Target, an importin N-terminal domain-containing protein from fabids: MAAEKLRDLSQPIDVALLDATVAAFYGTGSKEERTAADQILRDLQNNPDMWLQVMHILQNTKNLNTKFFALQVLERVIKYRWNALPME

Starting binder, a 125-residue nanobody: EVQLVESGGGLVQPGGSLRLSCAASGFTGSFAITAWFRQAPGKEREGVSGIVSELGLTYYADSVKGRFTISSDNAKNTVYLQMNSLRPEDTAVYYCARGRLRDFLRGSFDKSVYWGKGTLVTVSS

Folding the sequences together gives this model.
């Protein structure tokens, strides 16, 4: 599956491929296709380096669902950092 | 130089409301995160709420969720904290802090953040 290449974050993420994967998740395709897309998107959200890609994604996508996905990644990291702030 | 000035604190009865303001000057750069912290006497400083206005993202501590609302007025470079249904345990000095979002995400916020002087909120009968 071409979308498997999204998991390699050593390069700027392929935004067109991400858009296609997000569209597959929300699309009317088979359950297997939607599940595969979901798993890829979840793996990205769980990758601790994914936040580095968010600004690139937001600047290069016009897909609202892709923007929502990127902001969810950022929100998760912000919440983690928020709860980990040292007490003074 | 960067300056953050809090205002809007005061004495209020339980169940009352206050709106705090954090006016910033001198801060430059994109994607700032602004956060409110509070410190009650004899207690450690704790995070209350945060906002990244450029991205429309807001955050709340569980203890204030549903009662406090953070917002911004970018034209005035000011962040607000609307505090409703106030309780005695909300009594504290409230501080605003602002820094670069990337430093926050990197875990460096405490070393690269600007703090205001604080404004006292007292919730008592």

Residues are numbered sequentially along each chain, not by an antibody scheme. All structures, and every gain, loss or tie in binding, were computed rather than measured.

The target site was a largely hydrophobic helical surface, including Trp51, Met55, Leu71, Leu74, Ile78 and Trp82, with charges at Glu75, Lys79 and Arg81 and a loop from Leu85 to Glu88. The nanobody met it with its three CDR loops and part of its framework. Each design was made from, and compared with, the best design so far.

## Design 1: position 110

p.Asp110Trp left predicted binding essentially unaltered. In CDR3, Asp110 had rested against target Pro86, whereas tryptophan lay against Leu85 and Glu88. The large ring apparently just traded one contact area for another, and it was not kept.

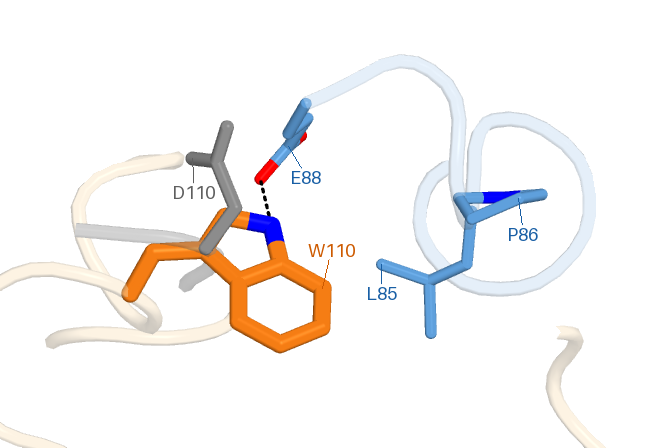
p.Asp110Trp beside target Leu85, Pro86 and Glu88, with the old side chain gray, the new one orange and target residues blue. The close-ups each come from a single predicted structure, whose polar contacts are dashed; only those that persist from model to model count as bonds in the text.

## Design 2: position 33

p.Ile33Leu was a predicted loss for binding and was dropped. Ile33 in CDR1 had only grazed target Ile78. The mutant could not be placed reliably on the target, so no contact explained the loss.

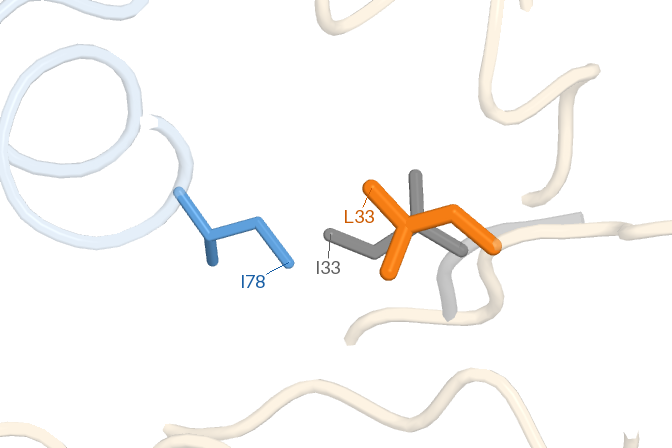
p.Ile33Leu near target Ile78.

## Design 3: positions 104 and 110

For p.Phe104Ile/p.Asp110Ser, the computed effect was unfavorable. Phe104 in CDR3 had nestled among target Ile78, Arg81, Trp82 and Leu85, while Asp110 touched Pro86. Losing the aromatic ring was a plausible cause, but no dependable binding position emerged and the mutations were not separated. Both were discarded.

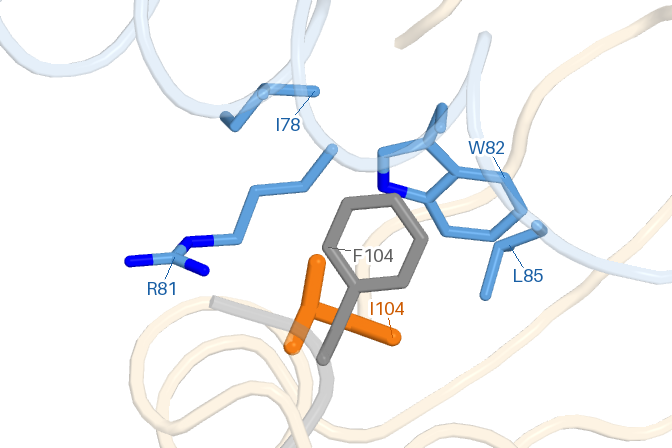
p.Phe104Ile with target Ile78, Arg81, Trp82 and Leu85.

## Design 4: positions 59 and 102

What p.Tyr59Ile/p.Arg102Glu produced was tighter predicted binding. In CDR2, Tyr59 had touched target Ile78 and Lys79; isoleucine also reached Glu75 and Trp82. In CDR3, Glu102 settled against target Trp51, where arginine had found no steady partner.

Elsewhere, binder Arg45 gained a hydrogen bond to the target Leu85 backbone, while Phe104 lost contact with target Ile78 and Arg81. The compact isoleucine may have seated better against the helix, though either mutation could have contributed. This became the best design so far.

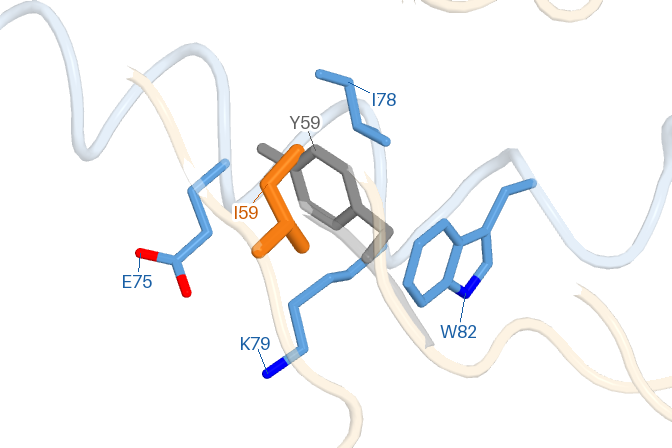
p.Tyr59Ile with target Glu75, Ile78, Lys79 and Trp82.

## Design 5: positions 105 and 109

p.Leu105Glu/p.Phe109Leu was binding-neutral in the model and was not kept. At CDR3 position 105, glutamate retained leucine's contacts with target Trp51 and Leu74 and its backbone hydrogen bond to Arg81, but lost Val77 and Ile78. Leu109, also in CDR3, kept target Pro86 but gave up Ala84 and Leu85. A new contact between binder Leu57 and target Leu71 may have partly compensated.

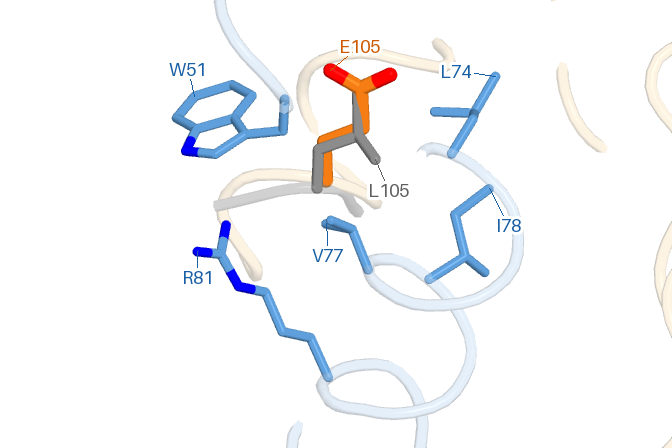
p.Leu105Glu with target Trp51, Leu74, Val77, Ile78 and Arg81.

## Design 6: positions 59 and 108

The predicted effect of p.Ile59Tyr/p.Ser108Arg was unfavorable, so neither was retained. The restored tyrosine lost target Trp82, and binder Arg45 lost its hydrogen bond to the Leu85 backbone. Neither serine nor arginine at CDR3 position 108 engaged the target steadily, which pointed to position 59 as the likelier cause.

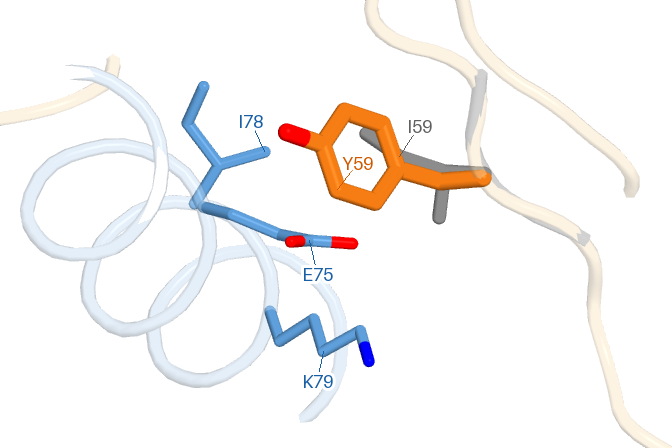
p.Ile59Tyr with target Glu75, Ile78 and Lys79, the old binder overlaid on the new pose.

## Design 7: positions 57 and 109

p.Leu57Glu/p.Phe109His gave roughly unchanged predicted binding and was set aside. In CDR2, Glu57 exchanged target Leu74 for Leu71 and came close to the like-charged Glu75. His109 held only Pro86 of the target loop. New contacts, from binder Leu55 to target Leu58 and from binder Val113 and Trp115 to target Leu85, may have offset the repulsion and lost packing.

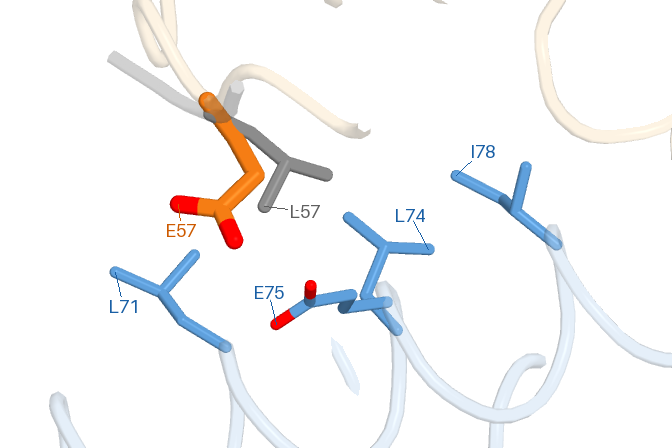
p.Leu57Glu with target Leu71, Leu74, Glu75 and Ile78.

## Design 8: positions 31 and 106

p.Phe31Leu/p.Arg106Lys was a predicted gain for binding and became the best design so far. Leu31 in CDR1 lay against target Met55, as phenylalanine had. Lys106 in CDR3 stayed on target Trp51 but lacked the backbone hydrogen bond to Arg81 seen with arginine. These contacts did not explain the gain, and neither mutation could be credited alone.

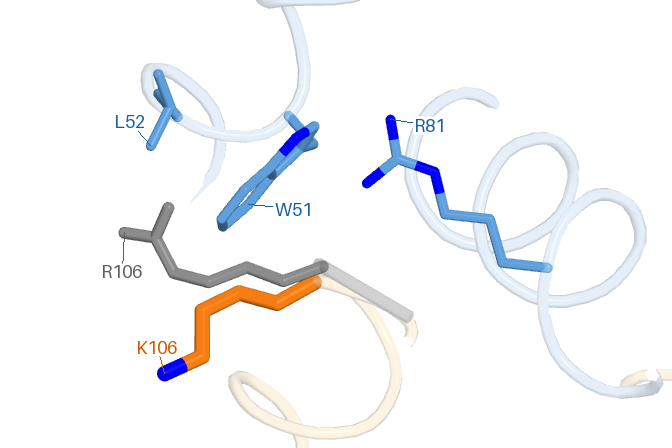
p.Arg106Lys with target Trp51, Leu52 and Arg81.

## Design 9: position 105

For p.Leu105Thr, the modelled effect on binding was unfavorable. Threonine kept target Trp51, Val77 and the backbone hydrogen bond to Arg81, but lost Leu74 and Ile78. Framework residues Arg45, Gly47 and Trp115 also lost contacts, with target Leu85, Asn83 and Met87 respectively. The short, polar side chain probably underfilled this hydrophobic patch, and leucine stayed.

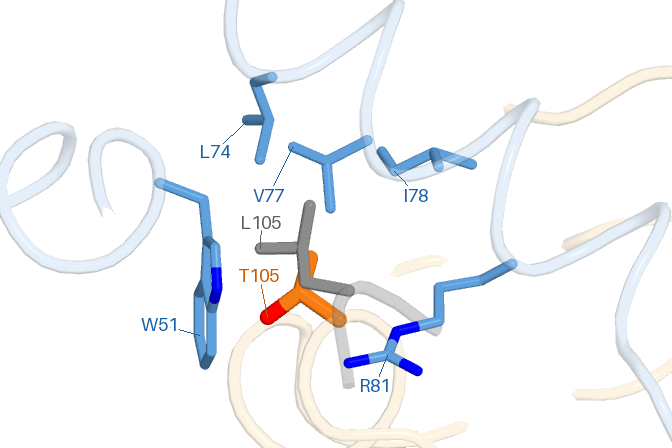
p.Leu105Thr with target Trp51, Leu74, Val77, Ile78 and Arg81.

## Design 10: positions 59 and 105

What p.Ile59Leu/p.Leu105Glu produced was weaker predicted binding, and the pair was dropped. Leu59 touched the same target residues as isoleucine. Glu105 again lost target Val77 and Ile78, and binder Phe109 slipped off Leu85. A charge on a hydrophobic patch could be costly, but design 5 had tolerated this glutamate, so the altered branching at 59 or the different background may have mattered.

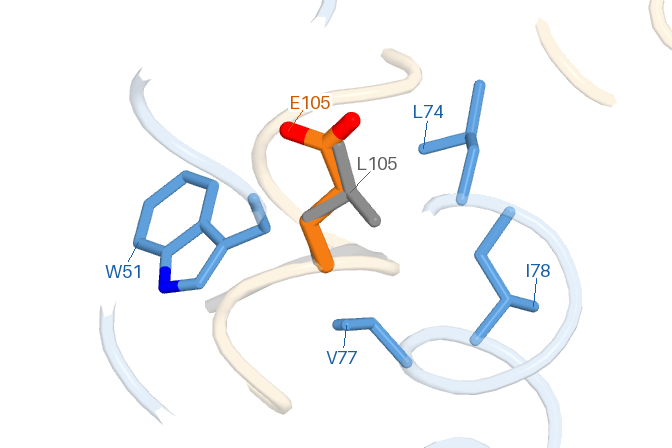
p.Leu105Glu with target Trp51, Leu74, Val77 and Ile78.

## Design 11: position 59

p.Ile59Ser was a large predicted loss for binding. Serine only brushed target Glu75, Ile78 and Lys79 and no longer reached Trp82. The framework contacts lost in design 9 disappeared here too. This suggested that nonpolar bulk at 59 helped seat the wider interface, and isoleucine was retained.

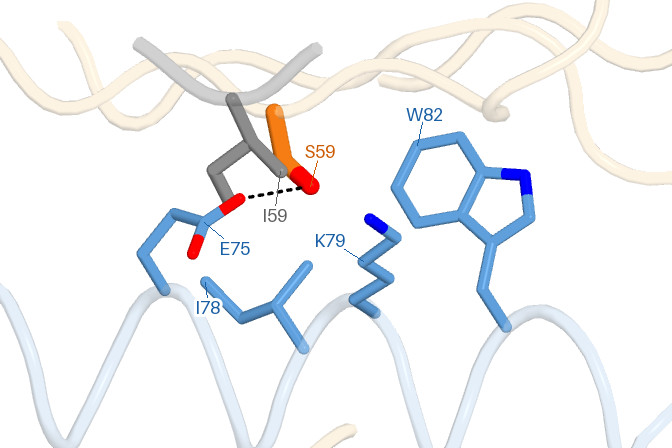
p.Ile59Ser with target Glu75, Ile78, Lys79 and Trp82.

## Design 12: position 107

The computed effect of p.Gly107Leu was neutral. Glycine in CDR3 had scarcely met target Arg81, while leucine packed against Arg81, Ala84 and Leu85. However, binder Leu105 lost target Leu74, possibly cancelling the benefit. The mutation was not carried forward.

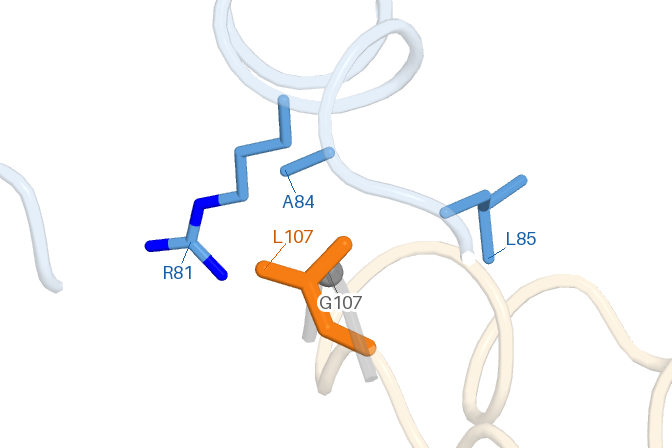
p.Gly107Leu with target Arg81, Ala84 and Leu85.

## Design 13: position 104

p.Phe104Tyr produced much weaker predicted binding and was discarded. Phenylalanine had been resting on target Leu85. Tyrosine added packing against Ile78 and Arg81 and hydrogen bonds to the Ile78 and Trp82 backbones.

Meanwhile, binder Gly47 lost its backbone hydrogen bond to target Asn83, and target Lys79 lost both its backbone hydrogen bond with binder Tyr60 and its salt bridge with Asp62. Accommodating the hydroxyl may have pushed the framework away, costing more than the local contacts returned.

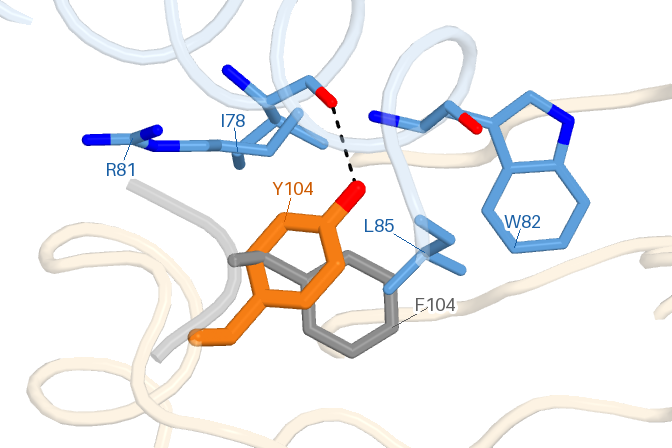
p.Phe104Tyr with target Ile78, Arg81, Trp82 and Leu85.

## Design 14: position 109

p.Phe109Pro was a gain for predicted binding and became the best design so far. Proline kept phenylalanine's contacts with target Leu85 and Pro86, and binder Phe104 regained target Ile78. Leucine and histidine had brought no gain here in paired mutations, so proline's restriction of the backbone may have helped by holding CDR3 in a suitable shape.

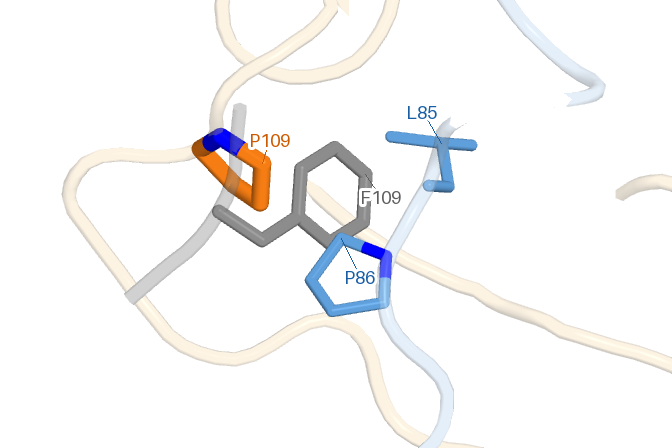
p.Phe109Pro with target Leu85 and Pro86.

## Design 15: positions 31 and 104

For p.Leu31Ile/p.Phe104Leu, the predicted effect was strongly unfavorable, and both were dropped. Ile31 still touched target Met55. Leu104 kept target Ile78 and Leu85 and added Trp82, but binder Leu105 lost Ile78 and binder Leu55 shifted from target Leu71 to Met55. A need for phenylalanine's flat, nonpolar ring would fit designs 3 and 13, although a cost from Ile31 could not be excluded.

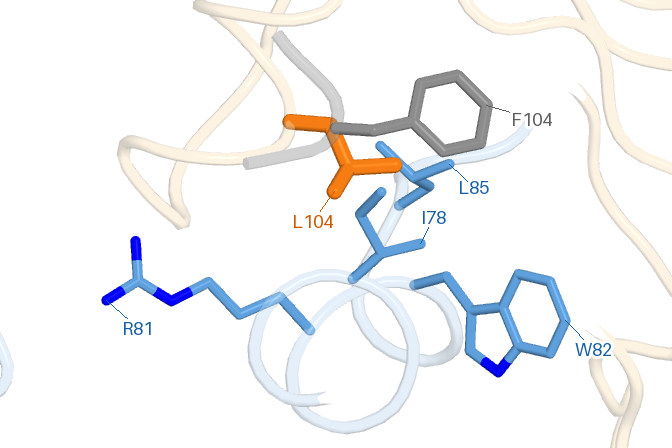
p.Phe104Leu with target Ile78, Arg81, Trp82 and Leu85.

## Design 16: positions 33 and 110

p.Ile33Met/p.Asp110Ser left modelled binding about the same and was not kept. Methionine touched target Ile78 as isoleucine had, and neither residue at 110 had a steady partner. Binder Ala35, Phe104 and Pro109 lost contact with target Trp82, Ile78 and Leu85 respectively, without evident cost. Serine's tolerance here further implicated position 104 in design 3.

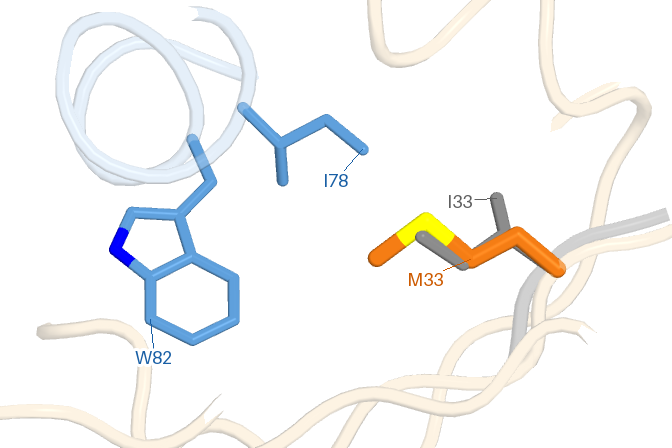
p.Ile33Met with target Ile78 and Trp82.

## The final design

Design 14 was the best overall, carrying p.Phe31Leu/p.Tyr59Ile/p.Arg102Glu/p.Arg106Lys/p.Phe109Pro. It was predicted to bind far better than the starting nanobody, with moderate confidence in the modelled interface.

Final sequence: EVQLVESGGGLVQPGGSLRLSCAASGFTGSLAITAWFRQAPGKEREGVSGIVSELGLTIYADSVKGRFTISSDNAKNTVYLQMNSLRPEDTAVYYCARGRLEDFLKGSPDKSVYWGKGTLVTVSS

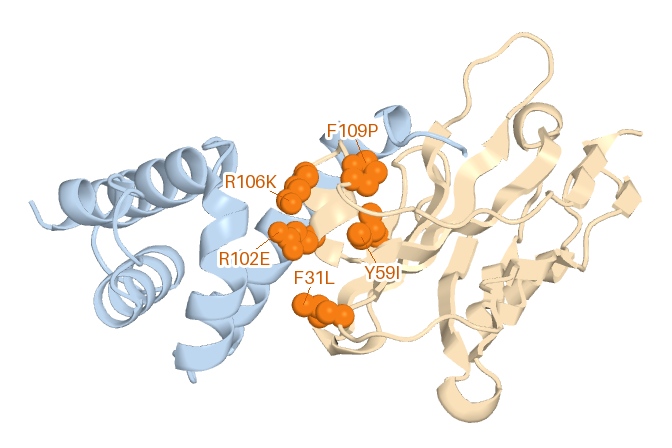
The final complex, with the target pale blue, the binder pale orange and side chains that differ from the start as orange spheres.

## What this target wants

The predictions favored nonpolar side chains around target Ile78: isoleucine at binder position 59, reaching Trp82; phenylalanine at 104, spanning to Leu85; and leucine at 105, covering Trp51, Leu74 and Val77. They also favored proline at 109 against target Leu85 and Pro86. Binder Leu31 on target Met55, and Glu102 and Lys106 on target Trp51, were supported only as parts of paired mutations. Extra bulk at 107 or 110 brought no predicted benefit.

The models argued against small polar residues at 59 or 105, leucine at 33, and replacing Phe104, even with tyrosine. Several predicted losses coincided with broken framework contacts, so the links from binder Arg45, Gly47, Tyr60, Asp62 and Trp115 to target Lys79, Asn83 and the Leu85–Met87 stretch appeared worth preserving.